The binder covers a patch on the ferredoxin component of a naphthalene 1,2-dioxygenase/salicylate 5-hydroxylase system from the PVC group. The patch combines an exposed, largely hydrophobic strand with neighboring loops and several aspartates. The 75-residue minibinder meets it with a strand, a loop and a helix. All structures here are predictions, and each verdict on binding is computed from them, not measured.

Target: MPWIKAAKSQDVPVGTGKLVIVDDYLIALFNVDGVFYAIDDACPHQGAPLSDGRVEGCVAICPWHGAEFDVTTGKLLGGPGVRDVQAYAVKTKEDDVLIEVP

Starting binder: DRTLREIARVEIISRRDRGEYLIEFEFRARDDGTLVSWRVLSATAPDTPRLRRLIERVGRYLARRIGARLRRAAQ

Computed backbone of the complex, before any changes:
């Protein structure tokens, strides 16, 4: 699996998310207290952009209807949802945030 | 009729290329709904059939994102 430079760490402030587009993958990259996590951006419910939602701890909250996802695993935790989302491995090297994309 | 325009700066990453696109979205209110269109204002990546298809898919996704935001703001 290739590791792709997805963002600079300074471009994703703590407590925020950013949409990253790698080929056909739409990925929400979250900064949780200096640690980065990545899940699918499109909420399975109606395609809402999870990167536009709130993140509280390691929980991403869908901006349209409040579905909640664990950003570390992609698991659906609550709210109106039908399935988990894909989680992606993330690492940092200096100020680069790298995502492993299938 | 109301016309809303939004410009998005979009980076699309591939294994060999990285392109930055400036895309203008236009939303025009109509009697039977909202007419959505977009165009690429500038691009740093090569113009290939694969990248054109990716941009078209990304444009649809972003248009839905912006359109949903506008509809929710009207509530």
């Amino acid at each position: 699996m290739p590791w792709i430079k997805a963002a600079k760490s300074q471009d994703v402030p703590v407590g925020t998310g950013k949409l990253v587009i790698v080929d056909d993958y739409l990925i929400a990259l979250f900064n949780v207290d200096g640690v980065f996590y990545a899940i699918d951006d499109a909420c399975p419910h109606q395609g809402a952009p999870l990167s536009d939602g709130r993140v509280e701890g390691c929980v991403a909250i869908c901006p349209w209807h409040g579905a909640e996802f664990d950003v570390t695993t992609g698991k659906l935790l609550g709210g109106p949802g039908v399935r988990d989302v894909q989680a992606y491995a993330v690492k940092t090297k200096e100020d680069d945030v790298l995502i492993e994309v299938p | 009729d109301r016309t809303l325009r939004e410009i998005a700066r979009v980076e699309i990453i591939s294994r060999r290329d990285r392109g930055e696109y400036l895309i203008e979205f236009e939303f025009r209110a109509r009697d039977d709904g909202t007419l959505v269109s977009w165009r690429v204002l500038s691009a740093t990546a090569p113009d290939t059939p694969r990248l054109r298809r990716l941009i078209e898919r990304v444009g649809r996704y972003l248009a839905r994102r912006i359109g949903a935001r506008l509809r929710r703001a009207a509530q």

Round 1 makes R64->A in the binder's helix, where the arginine hydrogen-bonds to the backbone of target Q46. The variant is predicted to bind worse than the start. Alanine only grazes target W64, and the lost hydrogen bond is a plausible cause.

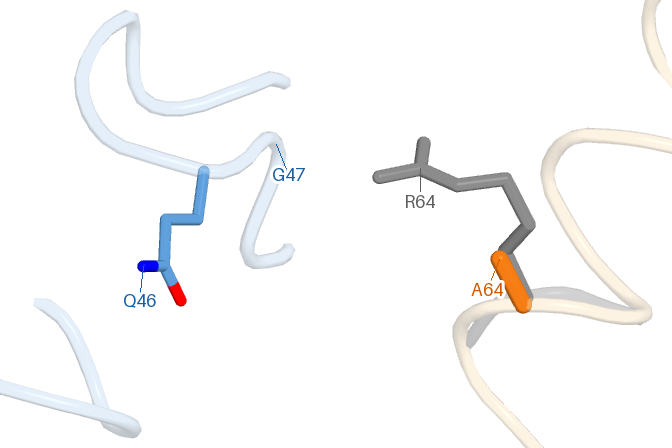
R64->A near target Q46 and G47, with the old side chain gray, the new one orange and target residues blue. Dashes in these pictures mark polar contacts in a single prediction; the text counts only contacts that most of the models share.

Round 2 makes I13->V/R50->D/R57->N. Strand residue I13 rests on target I4 and V22 and pairs its backbone with target I21 and D23. In the helix, R50 and R57 form salt bridges to target D23 and D24. In the model, the edits appear to compromise binding severely. No reliable complex emerges. Swapping positive charges for an acid and an amide probably suits these aspartates poorly, though the smaller valine may contribute.

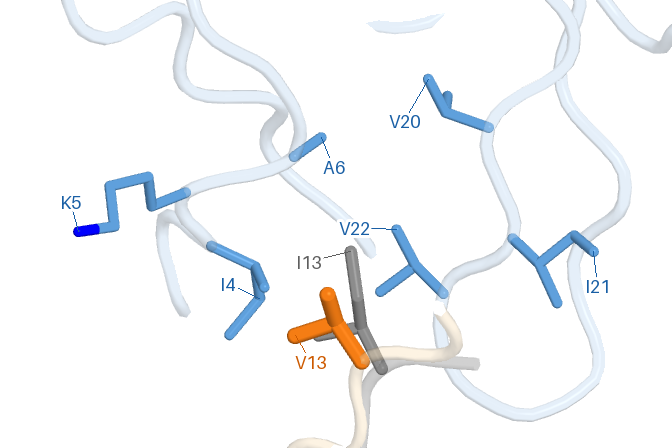
I13->V beside target I4, I21 and V22.

Round 3 makes I12->E/R57->Y/R72->E. I12 lies against target I21, R57 pairs with target D24, and R72 brushes target P63 and W64. The variant is predicted to perform far worse than the running best. Its placement is uncertain. Putting a charge against I21 and removing a salt bridge could both be costly.

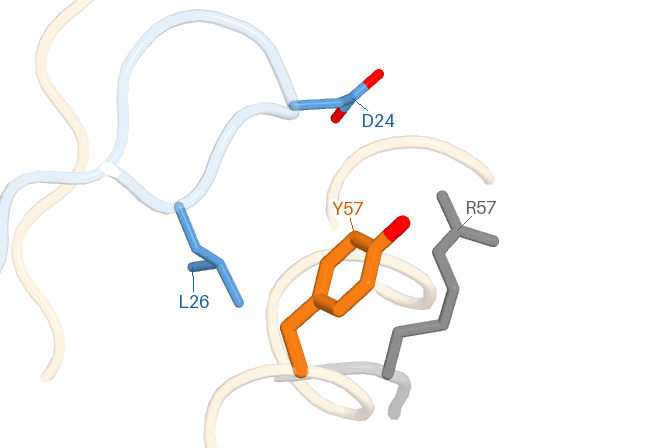
R57->Y beside target D24 and L26.

Round 4 makes D47->V/L62->Q/A68->W. Loop residue D47 has no lasting target contact, while in the helix L62 grazes target L19 and A68 touches target W64. With these edits, the modelled binder appears to outbind the running best, and all three carry forward. W68 offers target W64 a broad aromatic face. Binder V10 gains contact with target I21, and binder R15 with target I4 and V22, while the R50 salt bridge lapses. No single edit can claim the gain.

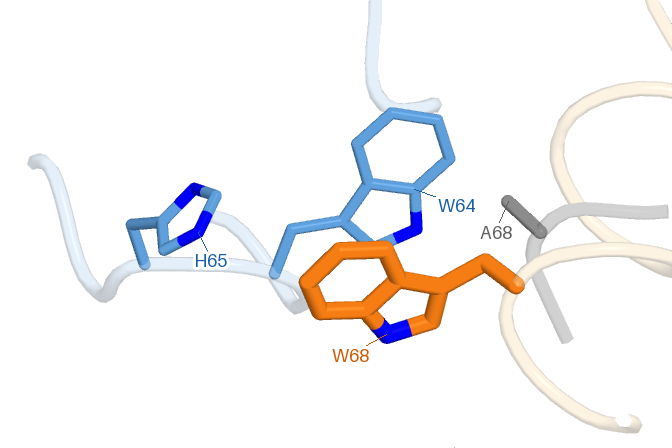
A68->W beside target W64 and H65.

Round 5 makes R64->A on this new background, where the arginine only skims target W64. The variant is predicted to bind about as well as the running best, which stays. Alanine skims the same residue. Unlike in round 1, there is no hydrogen bond to lose, which may explain the difference.

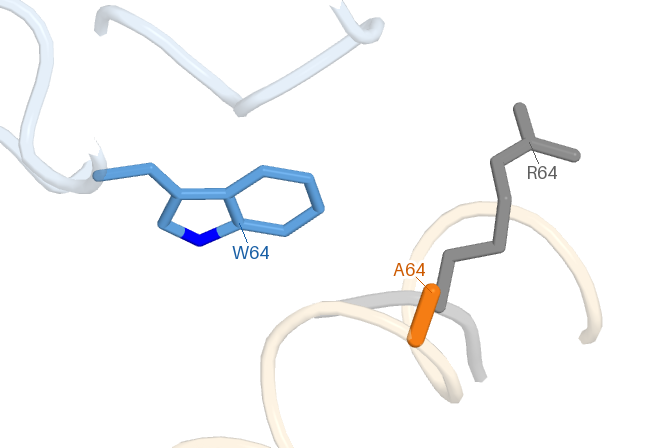
R64->A beside target W64.

Round 6 makes I12->T/I13->F/Y61->F. The isoleucines cover target I21, I4 and V22. Helix residue Y61 lies on target L26 and A42 and hydrogen-bonds to target D41. The edits appear to compromise predicted binding badly. The model cannot place the binder with confidence. Threonine is less hydrophobic, F13 may crowd the paired strands, and F61 has no hydroxyl to offer.

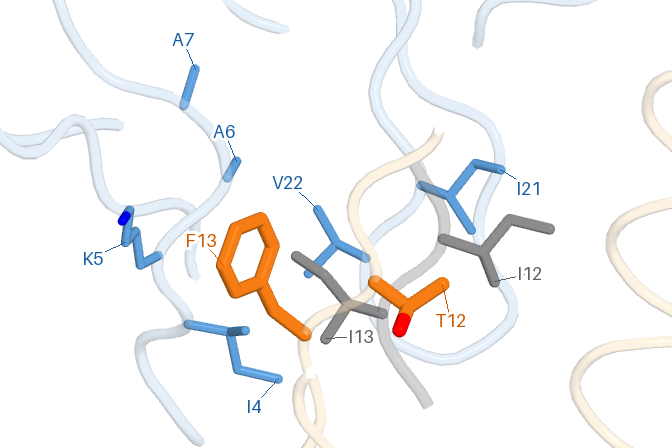
I12->T/I13->F near target I4, I21 and V22.

Round 7 makes R15->F/L54->Y/Y61->P. Loop residue R15 lies along target I4, V22, D23 and V101, forms a salt bridge and a backbone hydrogen bond with D23, and bonds to the target backbone at V101 and P102. L54 touches target D23, and Y61 sits as before. The variant is predicted to perform far worse than the running best. No dependable pose is found. Phenylalanine cannot make arginine's side-chain bonds, and proline probably distorts the helix.

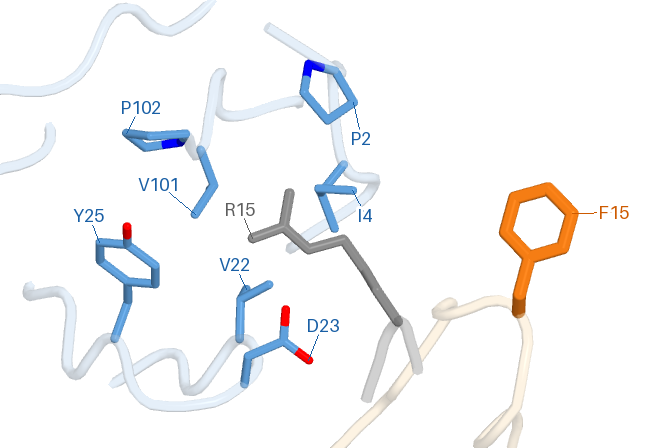
R15->F near target D23, V101 and P102, with the variant laid onto the earlier design's pose.

Round 8 makes R15->N alone, at the arginine that links target D23 to the target's C-terminus. The modelled binder appears to underperform the running best. N15 keeps only the backbone bond to D23, and binder R69 loses its salt bridge to target D52. Asparagine seems too short to cover the hydrophobic residues here.

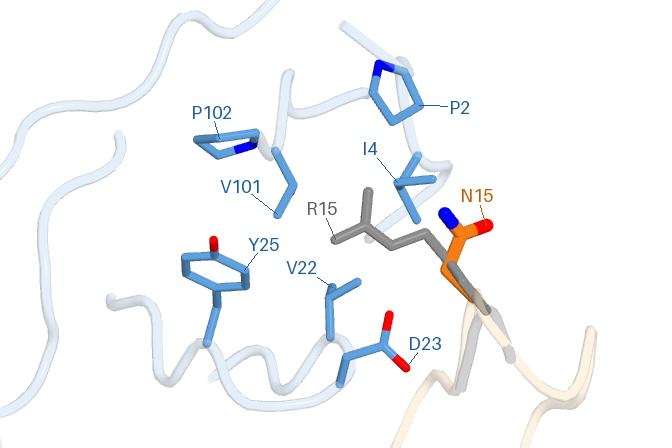
R15->N near target I4, D23 and V101.

Round 9 makes V10->R/R15->Q/W68->A. V10 touches target I21, R15 holds the network around target D23, and W68 lies on target W64. The variant is predicted to bind about equally, and the running best stays. R10 still touches I21, while the W64 contact and the R69 salt bridge disappear. Q15 keeps contact with target I4 and V22 and hydrogen-bonds to D23. Glutamine's extra length may preserve what asparagine cannot, although the other edits could mask a cost.

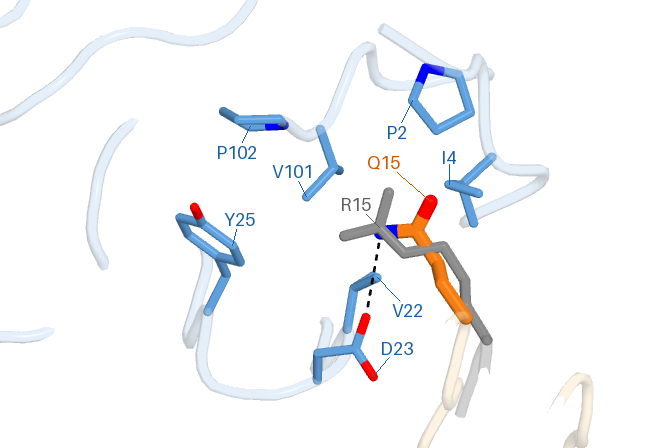
R15->Q near target I4, V22 and D23.

Round 10 makes I13->L/R15->Y/R64->Y. I13 pairs with the target strand, R15 engages target D23, and R64 grazes target W64. In the model, the edits appear to weaken binding. L13 loses the backbone pairing and moves onto target K5, A6 and A7. Y15 hydrogen-bonds to target D24, and Y64 settles against W64. The binder strand seems to have slipped, and new salt bridges from binder R16 and R50 to D24 come with the loss of those from R57 and R69.

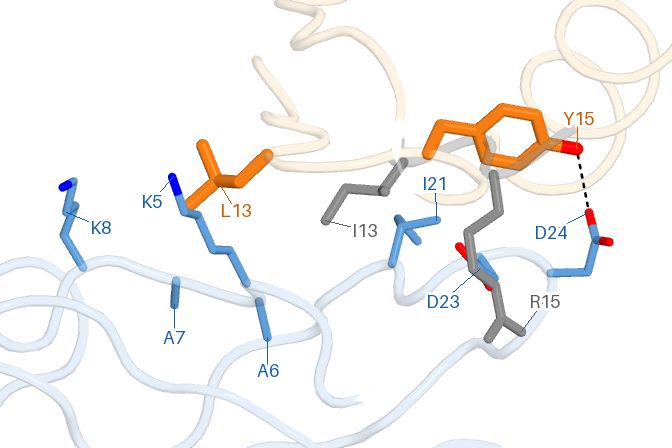
I13->L/R15->Y near target K5, A6, A7, D23 and D24.

Round 11 makes I66->V/G67->A at helix positions with no persistent target contact. The variant is predicted to perform better than the running best, and both edits carry forward. Neither new residue contacts the target, though binder R57 gains a hydrogen bond to the backbone of target D24. Alanine favors helices more than glycine does, so a steadier helix is one possible explanation.

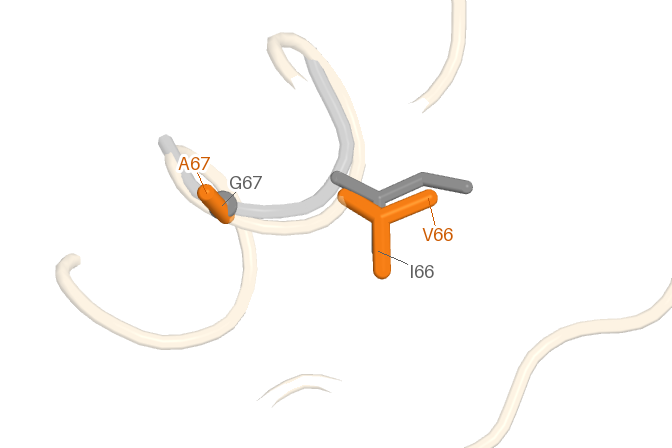
I66->V/G67->A, with no target residue close enough to draw.

Round 12 makes T3->R in the binder's N-terminal loop, which has no steady hold on the target. The modelled binder appears to match the running best, and the edit is dropped. R3 finds no partner either. The backbone bond made by R57 vanishes at no evident cost, so it probably does not explain round 11.

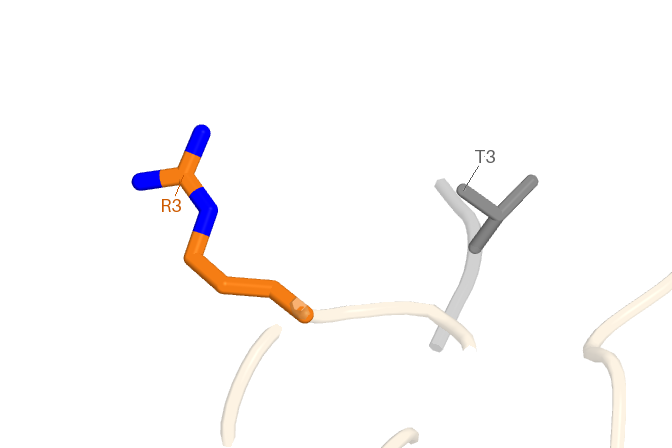
T3->R, with the old binder laid onto the new pose and no target residue close enough to draw.

Round 13 makes E11->K in the strand, where the glutamate lightly touches target K18 and I21. The variant is predicted to bind better and becomes the running best. K11 forms a backbone hydrogen bond with I21, extending the strand pairing. Binder V10 and Q62 settle on target L19, and binder L54 moves from target D23 to I21. The new bond does not use the side chain, so lysine probably acts indirectly, perhaps through a charge better suited to this acidic target.

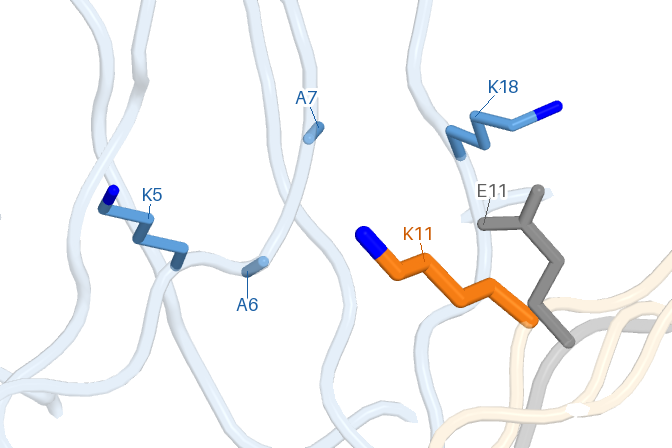
E11->K near target K5, A6, A7 and K18.

Round 14 makes Y61->F. The tyrosine lies against target L26, D41, A42 and P49 and hydrogen-bonds to D41. The edit appears to compromise predicted binding. Phenylalanine keeps L26 and P49 but loses D41 and A42, and binder L54 and Q62 lose their new contacts. The hydroxyl is the only chemical difference, so it likely helps seat the helix.

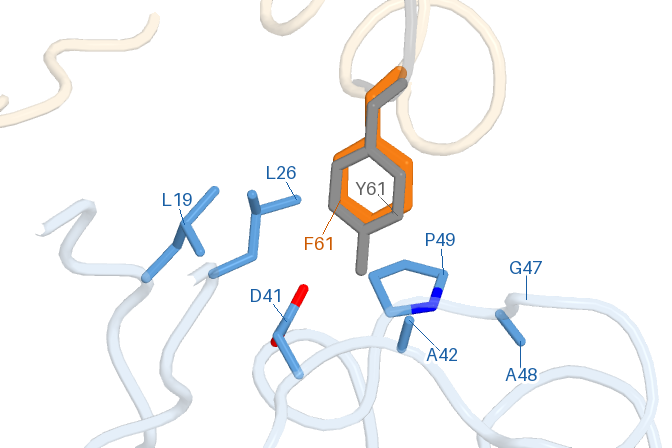
Y61->F among target L26, D41, A42 and P49.

Round 15 makes R16->V at a loop residue that only brushes target D23. The variant is predicted to perform on par with the running best and is not kept. Valine brushes D23 too, suggesting that this position needs no charge.

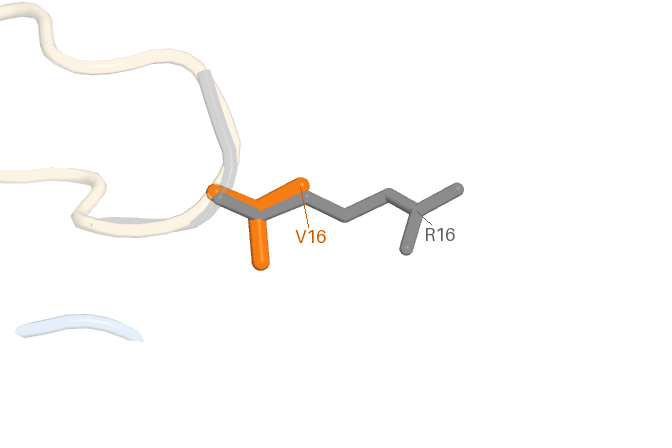
R16->V, with no target residue close enough to draw.

Round 16 makes R15->I/L54->H/R57->H. R15 bonds to target D23, V101 and P102, L54 rests on target I21, and R57 pairs with target D24. The modelled binder appears to underperform the running best. I15 keeps hydrophobic contacts and the backbone bond to D23, H54 trades I21 for a bond to the D23 backbone, and H57 loses steady contact. The missing salt bridges may be responsible, but the edits cannot be separated.

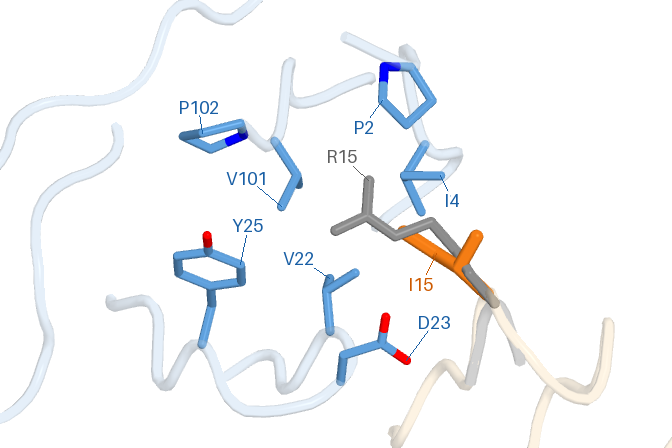
R15->I near target I4, V22 and D23.

Round 17 makes R50->E at a helix residue that now just grazes target D24. The variant is predicted to bind about equally, so R50 stays. Glutamate makes no lasting contact and probably sits too far from the aspartates for its charge to matter.

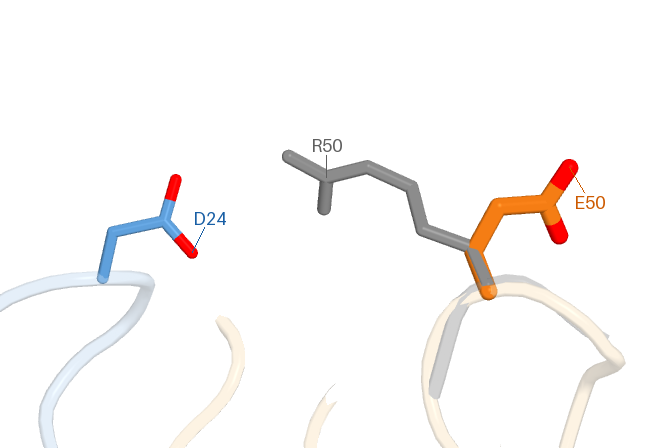
R50->E near target D24.

Round 18 makes R15->Q/L54->F/R69->L. R15 engages target D23 and the C-terminus, L54 touches target I21, and R69 forms a salt bridge with target D52. In the model, the edits appear to compromise binding severely. Q15 still hydrogen-bonds to D23, F54 touches I21, and L69 leaves D52 to pair with binder R65. Binder Y61 and Q62 lose some packing. Round 9 tolerates both Q15 and a lost R69 bridge, so F54 may be disturbing the helix's fit, but the contacts do not explain so large a drop.

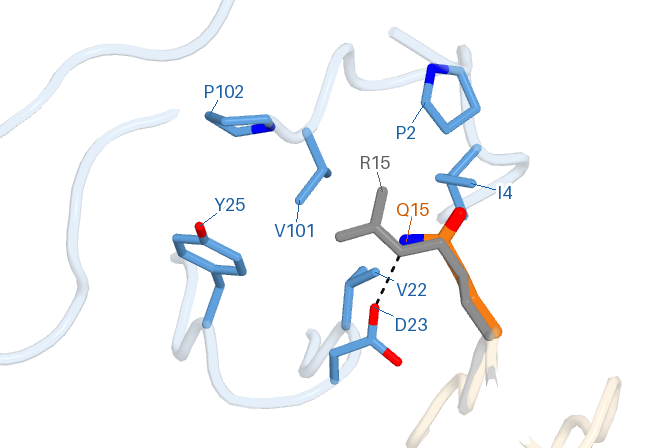
R15->Q near target I4, D23 and V101.

The best design overall comes from round 13 and carries E11->K/D47->V/L62->Q/I66->V/G67->A/A68->W. It is predicted to bind far better than the start, with a confidently modelled interface.

Final binder: DRTLREIARVKIISRRDRGEYLIEFEFRARDDGTLVSWRVLSATAPVTPRLRRLIERVGRYQARRVAWRLRRAAQ

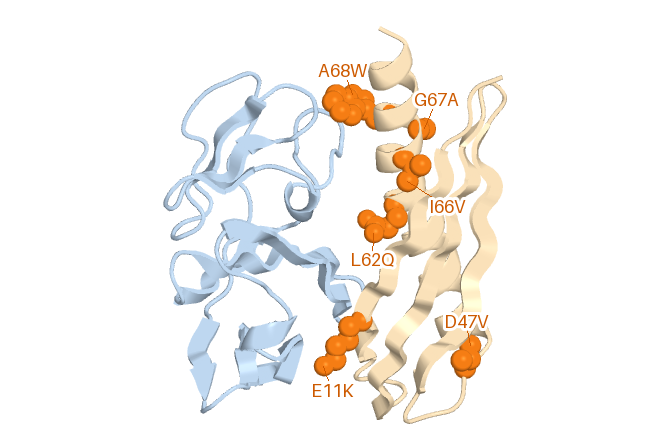
The final complex, with the target pale blue, the binder pale orange and side chains that differ from the start as orange spheres.

The predictions favor a binder strand that pairs with the target backbone at I21 and D23, with lysine over glutamate at binder position 11. Hydrophobic side chains at binder 12, 13, 54 and 58 cover target I4, I21 and V22. Binder 15 suits a long polar residue, with arginine making the fullest set of bonds. Binder 61 wants tyrosine, whose ring meets target L26 and P49 while its hydroxyl reaches target D41. Arginines at binder 57 and 69 complement target D24 and D52, and binder W68 covers target W64, although the last two contacts can be lost without an evident predicted penalty. Binder V66 and A67 help as a pair without touching the target, and positions 3, 16 and 50 tolerate the single edits tried.

The predictions argue against asparagine at binder 15 and phenylalanine at 61. Every variant that changes binder I12, I13, L54 or R57 also loses predicted binding, though always alongside other edits, so those residues are safest left in place.